Researcher: The target is a putative acetyltransferase from Leuconostoc kimchii: MATLLPKSNLYVYYDNNKHIVGFLGEMDSYIAGLFVKKEFQTLGIGTQLINHVKELKNSLTLHVYKKNSKALKVYLKNNFVIDAETFDNETDEIEFSMTWKK

The starting minibinder is: MSKKIKRLTIELTRSEDEDGEEILRVKVRSDDGSAVADLNPDRLEPLRKMSRRSILAIMANVFLKFLFGEDDDDDDFEFVFFSFDDFD

A model of the two together, with the target as the first chain:
């Protein structure tokens, strides 16, 4: 028996009708994914999920592809800073490593 | 404000059933309770080659598919699974 992932946290945003409209995946203060349904993306749900996790953590890290301009803008607006640039051989894409500290 | 964010804790483990066949076990816990699901590991064979964030994203996809069920074709969620980068 083997654990494929450490214990991971999924922060799930529900609308007023209790439908899931977005979520943020986090493991050891690393943001592995942030997802919001397309029709709900103009409502600031991503920022609300980020702020929720900021209340629980002293720092957060993530990677985002350089070409992902929309996500990059959101993380920069939420006080993440770019630490490094690396090349992802799996995708042939440039990635930024980003960090936020409380 | 009426913000409705729940935290779910997810563990993903590889195990074997009584016949020695590999299974993938997903354990989910929340303040409201817990659930366990066993999944066909063939869906997760690529996970051994993927980054940590890709594995977590796939685990989130598996969990949300379990939560909504396959026969419940209310699948707005599938659009979210393929969009790592879009939010405001």
């Amino acid at each position: 028996m083997a654990t494929l992932l450490p214990k991971s946290n999924l922060y799930v945003y529900y609308d007023n009708n209790k439908h899931i409209v977005g979520f943020l995946g986090e493991m050891d203060s690393y943001i592995a994914g942030l997802f919001v349904k397309k029709e709900f993306q103009t409502l600031g749900i991503g920022t609300q999920l980020i702020n929720h996790v900021k209340e629980l953590k002293n720092s957060l890290t993530l990677h985002v592809y350089k070409k992902n301009s929309k996500a990059l803008k959101v993380y920069l607006k939420n006080n993440f800073v770019i630490d490094a640039e690396t090349f992802d051989n799996e995708t042939d894409e440039i990635e930024f490593s980003m960090t936020w500290k409380k | 404000m009426s913000k409705k964010i729940k935290r779910l804790t997810i563990e993903l483990t590889r195990s074997e059933d009584e016949d020695g066949e590999e299974i993938l076990r997903v354990k989910v816990r929340s303040d409201d309770g817990s659930a366990v699901a066993d999944l066909n590991p063939d869906r997760l064979e690529p996970l051994r080659k993927m980054s940590r964030r890709s594995i977590l994203a796939i685990m989130a996809n598996v969990f949300l598919k379990f939560l909504f069920g396959e026969d419940d074709d209310d699948d707005d969620f599938e659009f979210v699974f393929f969009s790592f980068d879009d939010f405001d």

Modeller: Every structure and effect on binding here is a computed prediction, not a measurement.

Researcher: What does the binder swap p.Val80Asn do?

Modeller: It is predicted to be harmless, and the starting design remains the running best. Neither valine nor the more polar asparagine makes lasting contact with the target from this loop.

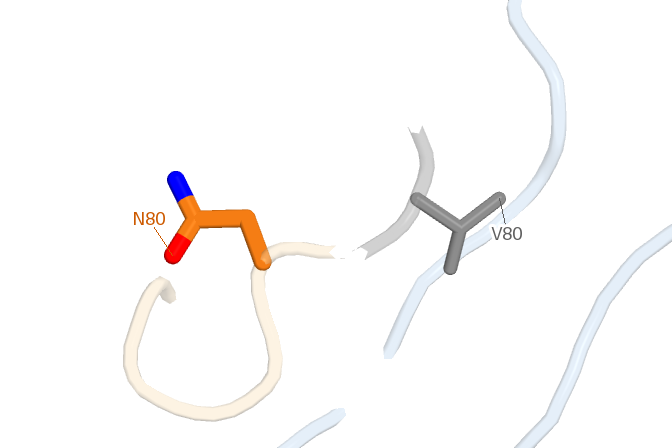
The p.Val80Asn site, with the old binder overlaid on the new pose, the old side chain gray and the new orange; target residues, blue elsewhere, are too distant to appear. Throughout, dashed lines are the polar contacts of just the one model drawn; the description keeps to bonds found in a majority of the models.

Researcher: And p.Ile5Asn with p.Met59Ile?

Modeller: That mutant ranks lower and is dropped. Ile5, in the binder's first strand, nestles against target Tyr11, Tyr13, Leu49 and His52, while helix residue Met59 meets target Leu5. Asparagine probably suits that largely hydrophobic patch poorly, but the mutant cannot be placed reliably, and either swap could be responsible.

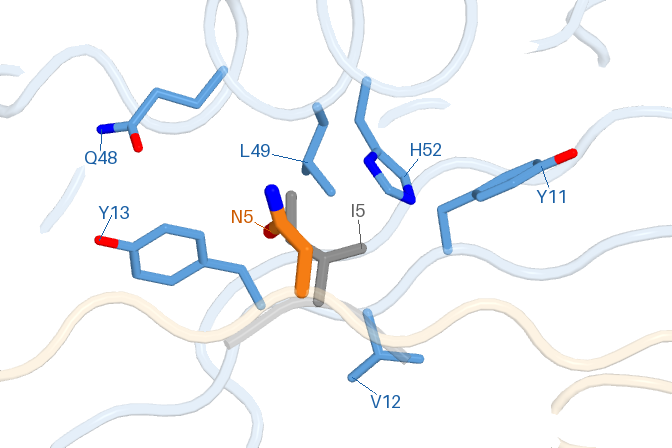
The p.Ile5Asn site with target Tyr11, Tyr13, Leu49 and His52.

Researcher: What about p.Lys4Glu with p.Phe81Gln?

Modeller: The predicted effect is neutral, and neither loop swap is kept. Binder position 4 retains its backbone hydrogen bond to target Tyr14, which needs no particular side chain, and glutamate adds packing there. Binder Phe81 has no stable contact, and glutamine only grazes target Leu34, Asn68 and Ala71.

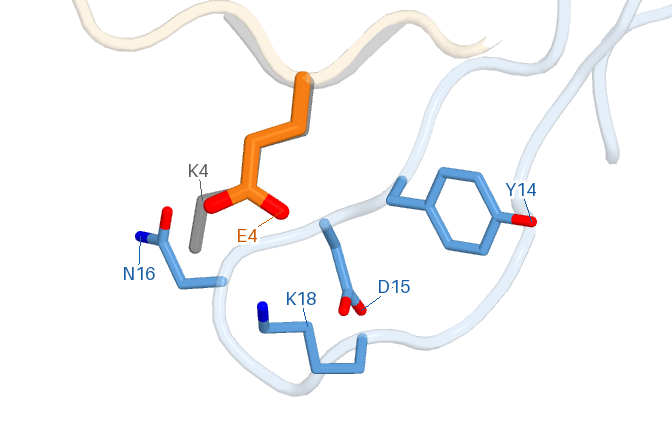
The p.Lys4Glu site with target Tyr14, Asp15, Asn16 and Lys18.

Researcher: How do p.Ile10Met, p.Leu47Glu and p.Glu78Asp fare?

Modeller: They rank higher together and become the running best. Binder position 10 keeps its backbone bond to target Ser8, but now rests on that serine instead of target Leu10. The pose shifts, adding hydrogen bonds from binder Arg7 and Arg14 to target Asn9 and Thr3. Both loop swaps lack steady contacts, so better strand pairing is a plausible cause.

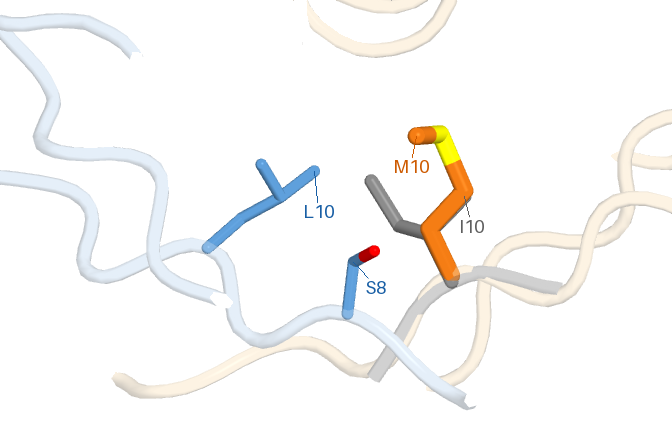
The p.Ile10Met site with target Ser8 and Leu10.

Researcher: What of p.Arg7Ser, p.Glu11Asp, p.Arg52Ile and p.Arg53Lys?

Modeller: The predicted effect is negative, so they are discarded. In the running best, binder Arg7 hydrogen-bonds to target Asn9, binder Arg52 leans on target Tyr30, and binder Glu11 and Arg53 form salt bridges with target Lys7 and Glu95. Shorter side chains may not reach those partners, though the new pose is too uncertain to tell.

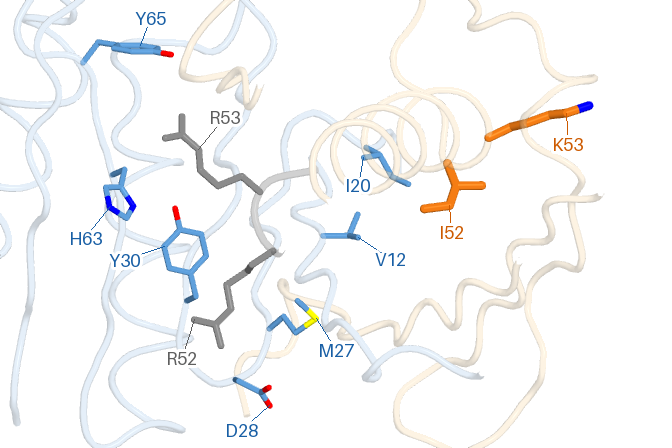
The p.Arg52Ile and p.Arg53Lys sites, overlaid on the earlier pose, with target Asp28, Tyr30 and His63.

Researcher: And p.Lys6Arg, p.Ala57Gly, p.Ala60Val and p.Phe77Gly?

Modeller: This set is predicted to be helpful and is carried forward. In the binder's helix, Ala60 only brushes target Phe23, whereas the larger valine packs against it. Binder Phe68 also gains target Phe35. Position 6 keeps its contacts with target Val12 and Tyr14, and positions 57 and 77 have no steady ones. Valine may fill a hydrophobic gap, but its contribution is not isolated.

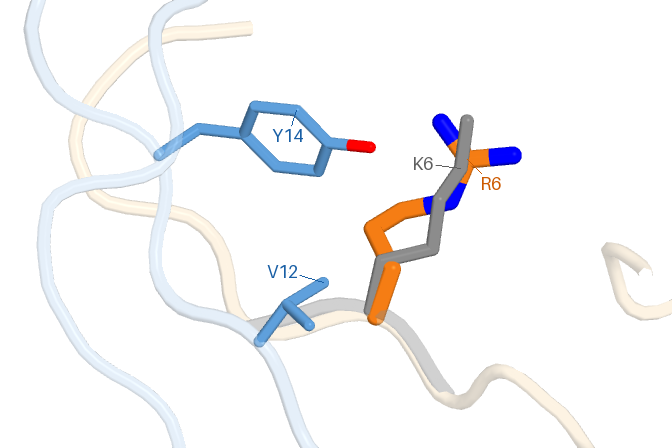
The p.Lys6Arg site with target Val12 and Tyr14.

Researcher: What does p.Leu8Asn do alone?

Modeller: It ranks lower, so leucine stays. This strand position keeps its backbone bond to target Leu10, and asparagine even adds a hydrogen bond there, but packing against target Val12 disappears. The polar bond apparently cannot replace the hydrophobic contact.

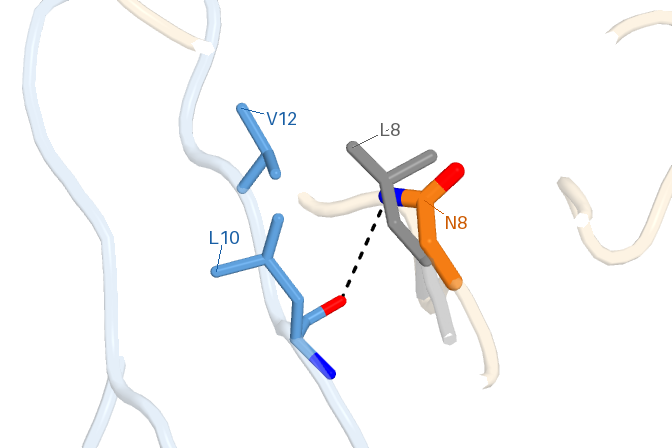
The p.Leu8Asn site with target Leu10 and Val12.

Researcher: How about p.Arg7Phe with p.Asp88Tyr?

Modeller: The pair is predicted to be very harmful and is dropped. Binder Arg7 lies against target Asn9 and Tyr11, giving the former a hydrogen bond that a phenyl ring cannot supply. The binder's terminal Asp88 has no regular partner. That points tentatively to position 7, but no dependable pose emerges.

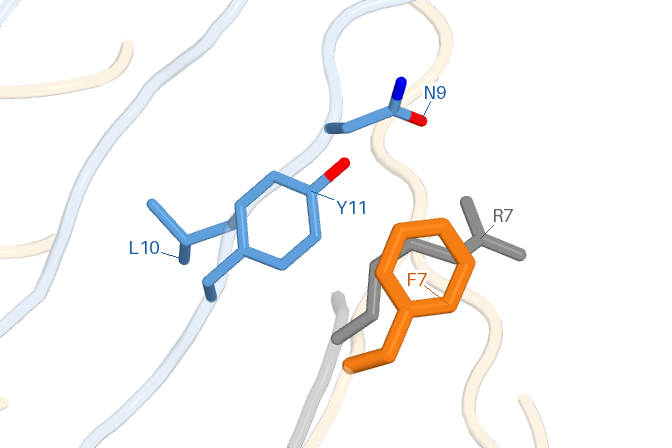
The p.Arg7Phe site with target Asn9, Leu10 and Tyr11.

Researcher: And p.Lys49Val, p.Phe68Trp and p.Phe81Met?

Modeller: The mutant ranks lower and is set aside. At binder position 68, the bulkier tryptophan keeps target Phe35 and Lys37 but loses Val21. Binder Phe81 by now rests on target Lys70 and Val74, whereas methionine meets His63. Position 49 stays out of contact, so either phenylalanine's replacement may explain the drop.

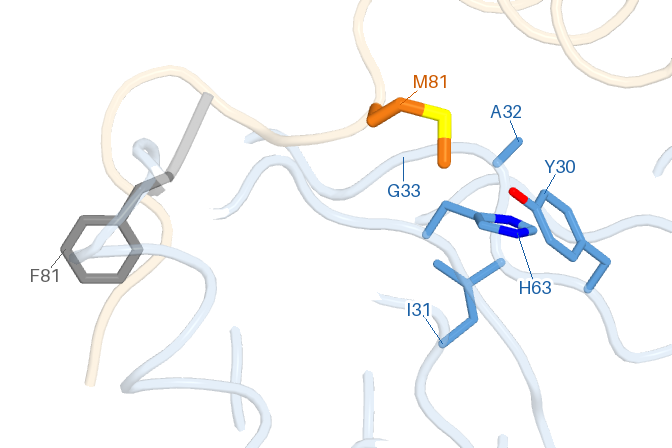
The p.Phe81Met site, old binder overlaid on the new pose, with target Tyr30, Ala32 and His63.

Researcher: What happens with p.Ile5Leu, p.Leu12Tyr and p.Gly77Arg?

Modeller: The predicted effect is strongly negative, and none is kept. Binder position 5 loses target Gln48, the new tyrosine adds a hydrogen bond to target Ser8, and the arginine finds no steady partner. As the pose shifts, the binder's helix loses contacts with target Leu5, Phe23 and Phe35. Reshaping the strand's side chains may unseat the helix.

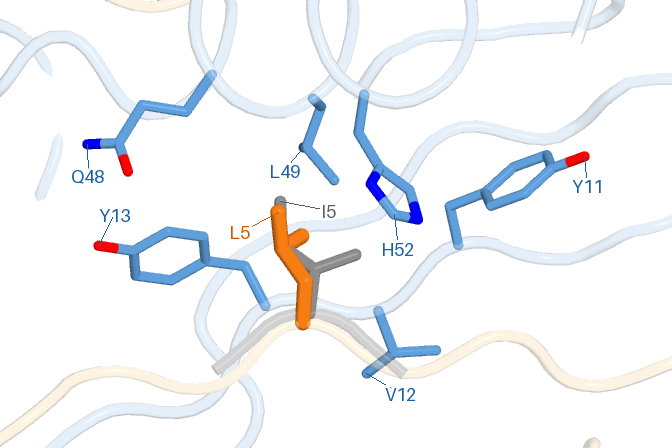
The p.Ile5Leu site with target Tyr13, Gln48, Leu49 and His52.

Researcher: What about p.Asp76His?

Modeller: It ranks higher and joins the running best. The swap removes a negative charge from an acidic binder loop, but neither residue holds on to the target, so the contacts do not explain the gain.

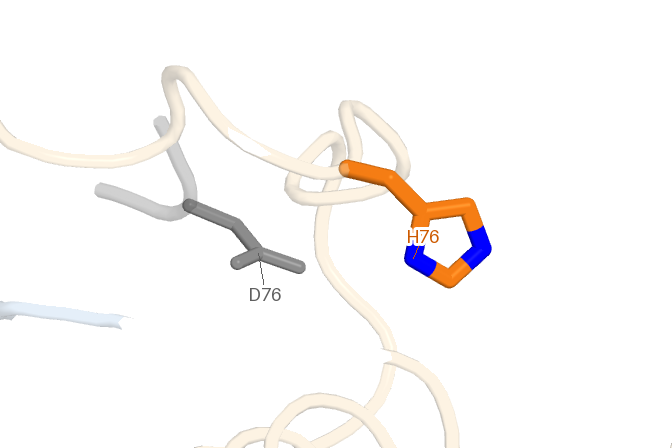
The p.Asp76His site, old binder overlaid on the new pose, with no target residue near enough to draw.

Researcher: And p.Phe63Ile with p.Phe84Ile?

Modeller: This mutant ranks far lower and is discarded. From the binder's helix, Phe63 spans target Leu10, Val12 and Phe23, while isoleucine reaches only Phe23. Binder Met10 and Val28 also lose target Leu10, although loop residue Ile84 gains target Ala71. The ring at 63 probably holds a hydrophobic cluster together.

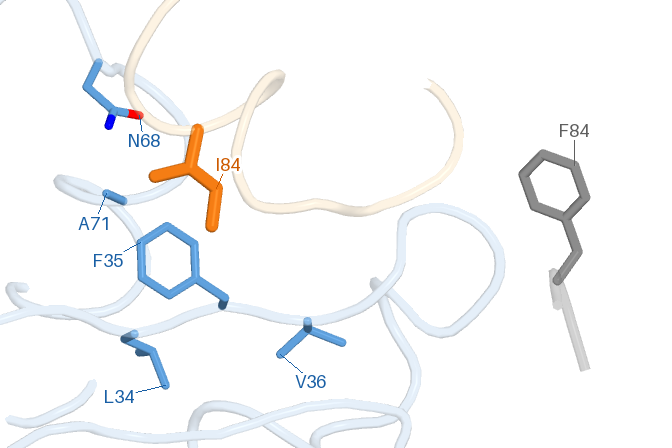
The p.Phe84Ile site, old binder overlaid on the new pose, with target Leu34, Asn68 and Ala71.

Researcher: How do p.Arg7Lys and p.Leu8Met fare?

Modeller: Their predicted effect is positive, and both are kept. Lysine still lies against target Asn9 and Tyr11, though without arginine's hydrogen bond. Methionine preserves the backbone bond to target Leu10 and the packing on Val12. Binder Ile5 trades target Gln48 for Tyr11. Both swaps conserve the side chain's character, but the contacts give no clear reason for the gain.

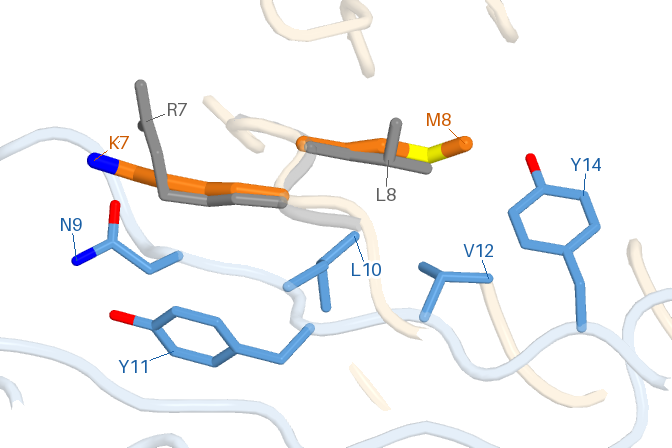
The p.Arg7Lys and p.Leu8Met sites with target Asn9, Leu10, Tyr11 and Val12.

Researcher: What of p.Gly33Glu, p.Arg48Lys and p.Arg52Asp?

Modeller: They are predicted to be very harmful and are dropped. Binder Arg52 now rests on target Leu5 and Pro6 and forms a salt bridge with target Asp28. Aspartate loses all of this, plausibly because it is short and repelled by that acid. In the binder's loops, Glu33 has no lasting contact and Lys48 only skims target Glu90.

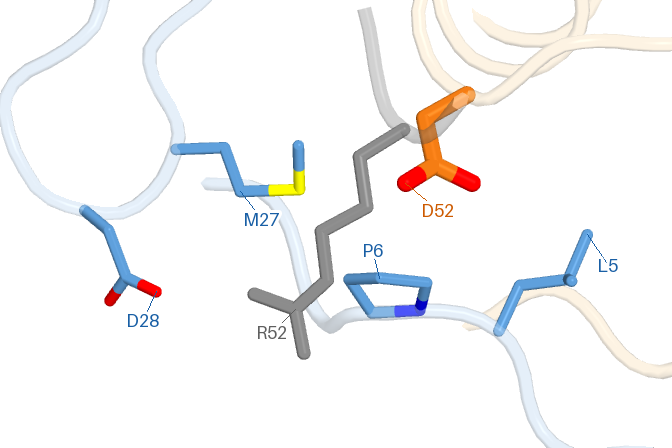
The p.Arg52Asp site with target Leu5, Pro6, Met27 and Asp28.

Researcher: And p.Arg6Lys, p.Gly77Ile, p.Phe79Ile and p.Phe81Pro?

Modeller: Together they rank far lower, leaving the running best unchanged. Binder position 6 keeps its contacts, and Ile77 settles against target Phe35. However, position 79 gives up target Val36 and Gln41, and position 81 gives up target Leu34. Losing the loop's aromatic packing is a likely cost.

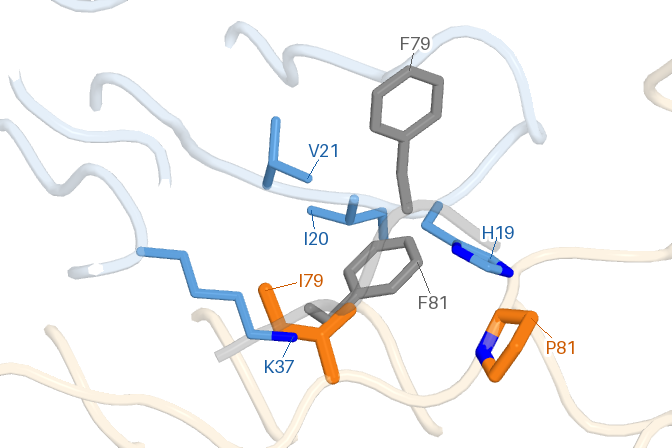
The p.Phe79Ile and p.Phe81Pro sites, old binder overlaid on the new pose, with target Ile20, Val21 and Lys37.

Researcher: What do p.Met1Val and p.Phe81Glu do?

Modeller: Their predicted effect is strongly negative, so neither stays. Binder position 1 grazes target His52 either way, but glutamate at 81 loses target Leu34 and only brushes Tyr65. A charge probably suits that hydrophobic contact poorly. The harmless glutamine swap belongs to an earlier design, where Phe81 has no stable contact to lose.

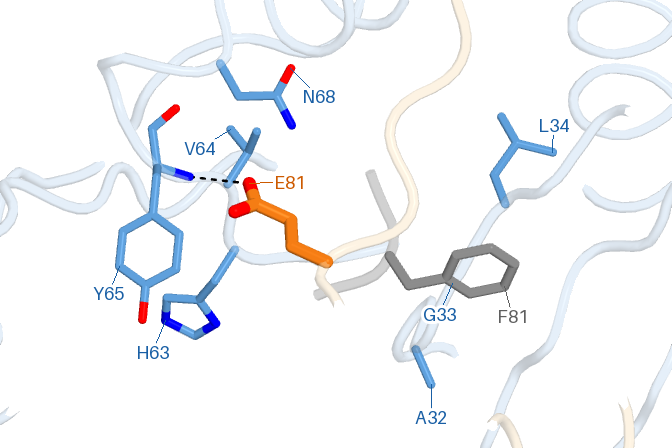
The p.Phe81Glu site with target Leu34, His63, Tyr65 and Asn68.

Researcher: How about p.Gly33Glu, p.Arg52Asp and p.Glu70Val?

Modeller: The mutant ranks far lower and is dropped. Binder position 52 again loses target Leu5, Pro6 and Asp28, while positions 33 and 70 have no steady contacts. Losing the arginine is the likelier cause, but p.Gly33Glu accompanies it both times, so the two cannot be separated.

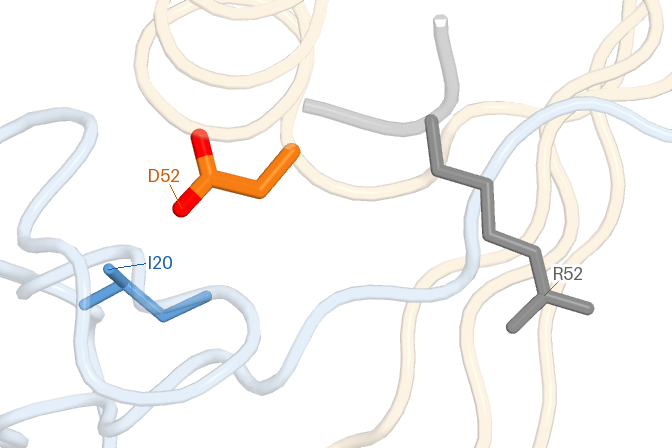
The p.Arg52Asp site, old binder overlaid on the new pose, with target Ile20.

Researcher: Which design is best overall?

Modeller: The one carrying p.Lys6Arg, p.Arg7Lys, p.Leu8Met, p.Ile10Met, p.Leu47Glu, p.Ala57Gly, p.Ala60Val, p.Asp76His, p.Phe77Gly and p.Glu78Asp. It ranks far higher than the start, and its interface is predicted with confidence.

Its sequence is: MSKKIRKMTMELTRSEDEDGEEILRVKVRSDDGSAVADLNPDRLEPERKMSRRSILGIMVNVFLKFLFGEDDDDDHGDFVFFSFDDFD

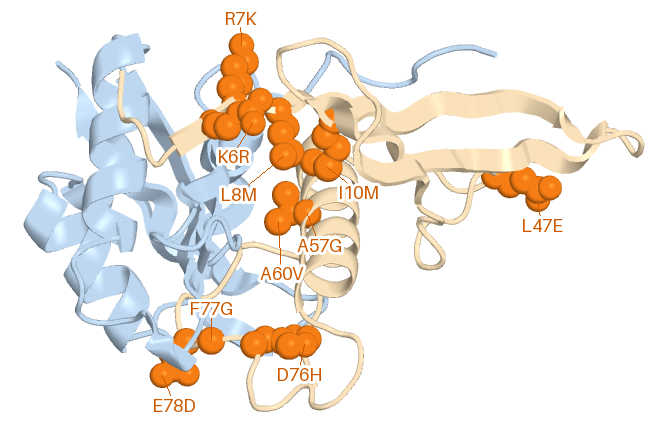
The final complex, target pale blue and binder pale orange, with side chains that differ from the start as orange spheres.

Researcher: So what does this target want from a binder?

Modeller: The predictions favor a binder strand, roughly positions 4 to 14, that pairs backbone to backbone with the target's N-terminal stretch. Along it they favor isoleucine at 5, a long, positively charged side chain at 7, and hydrophobic ones such as methionine at 8 and 10.

In the binder's helix, they favor Val60 and Phe63 against target Phe23, Phe68 against target Val21 and Phe35, and arginines at 52 and 53 facing target Asp28 and Glu95. In the following loop, they favor histidine over aspartate at 76, and phenylalanines at 79 and 81 against target Val36 and Leu34.

They disfavor asparagine at binder positions 5 and 8, serine or phenylalanine at 7, tyrosine at 12, an acid at 52, and replacing phenylalanines that already rest on the target. Only the effects of Asn8 and His76 are isolated by single swaps; the rest is inferred from combined swaps and modelled contacts.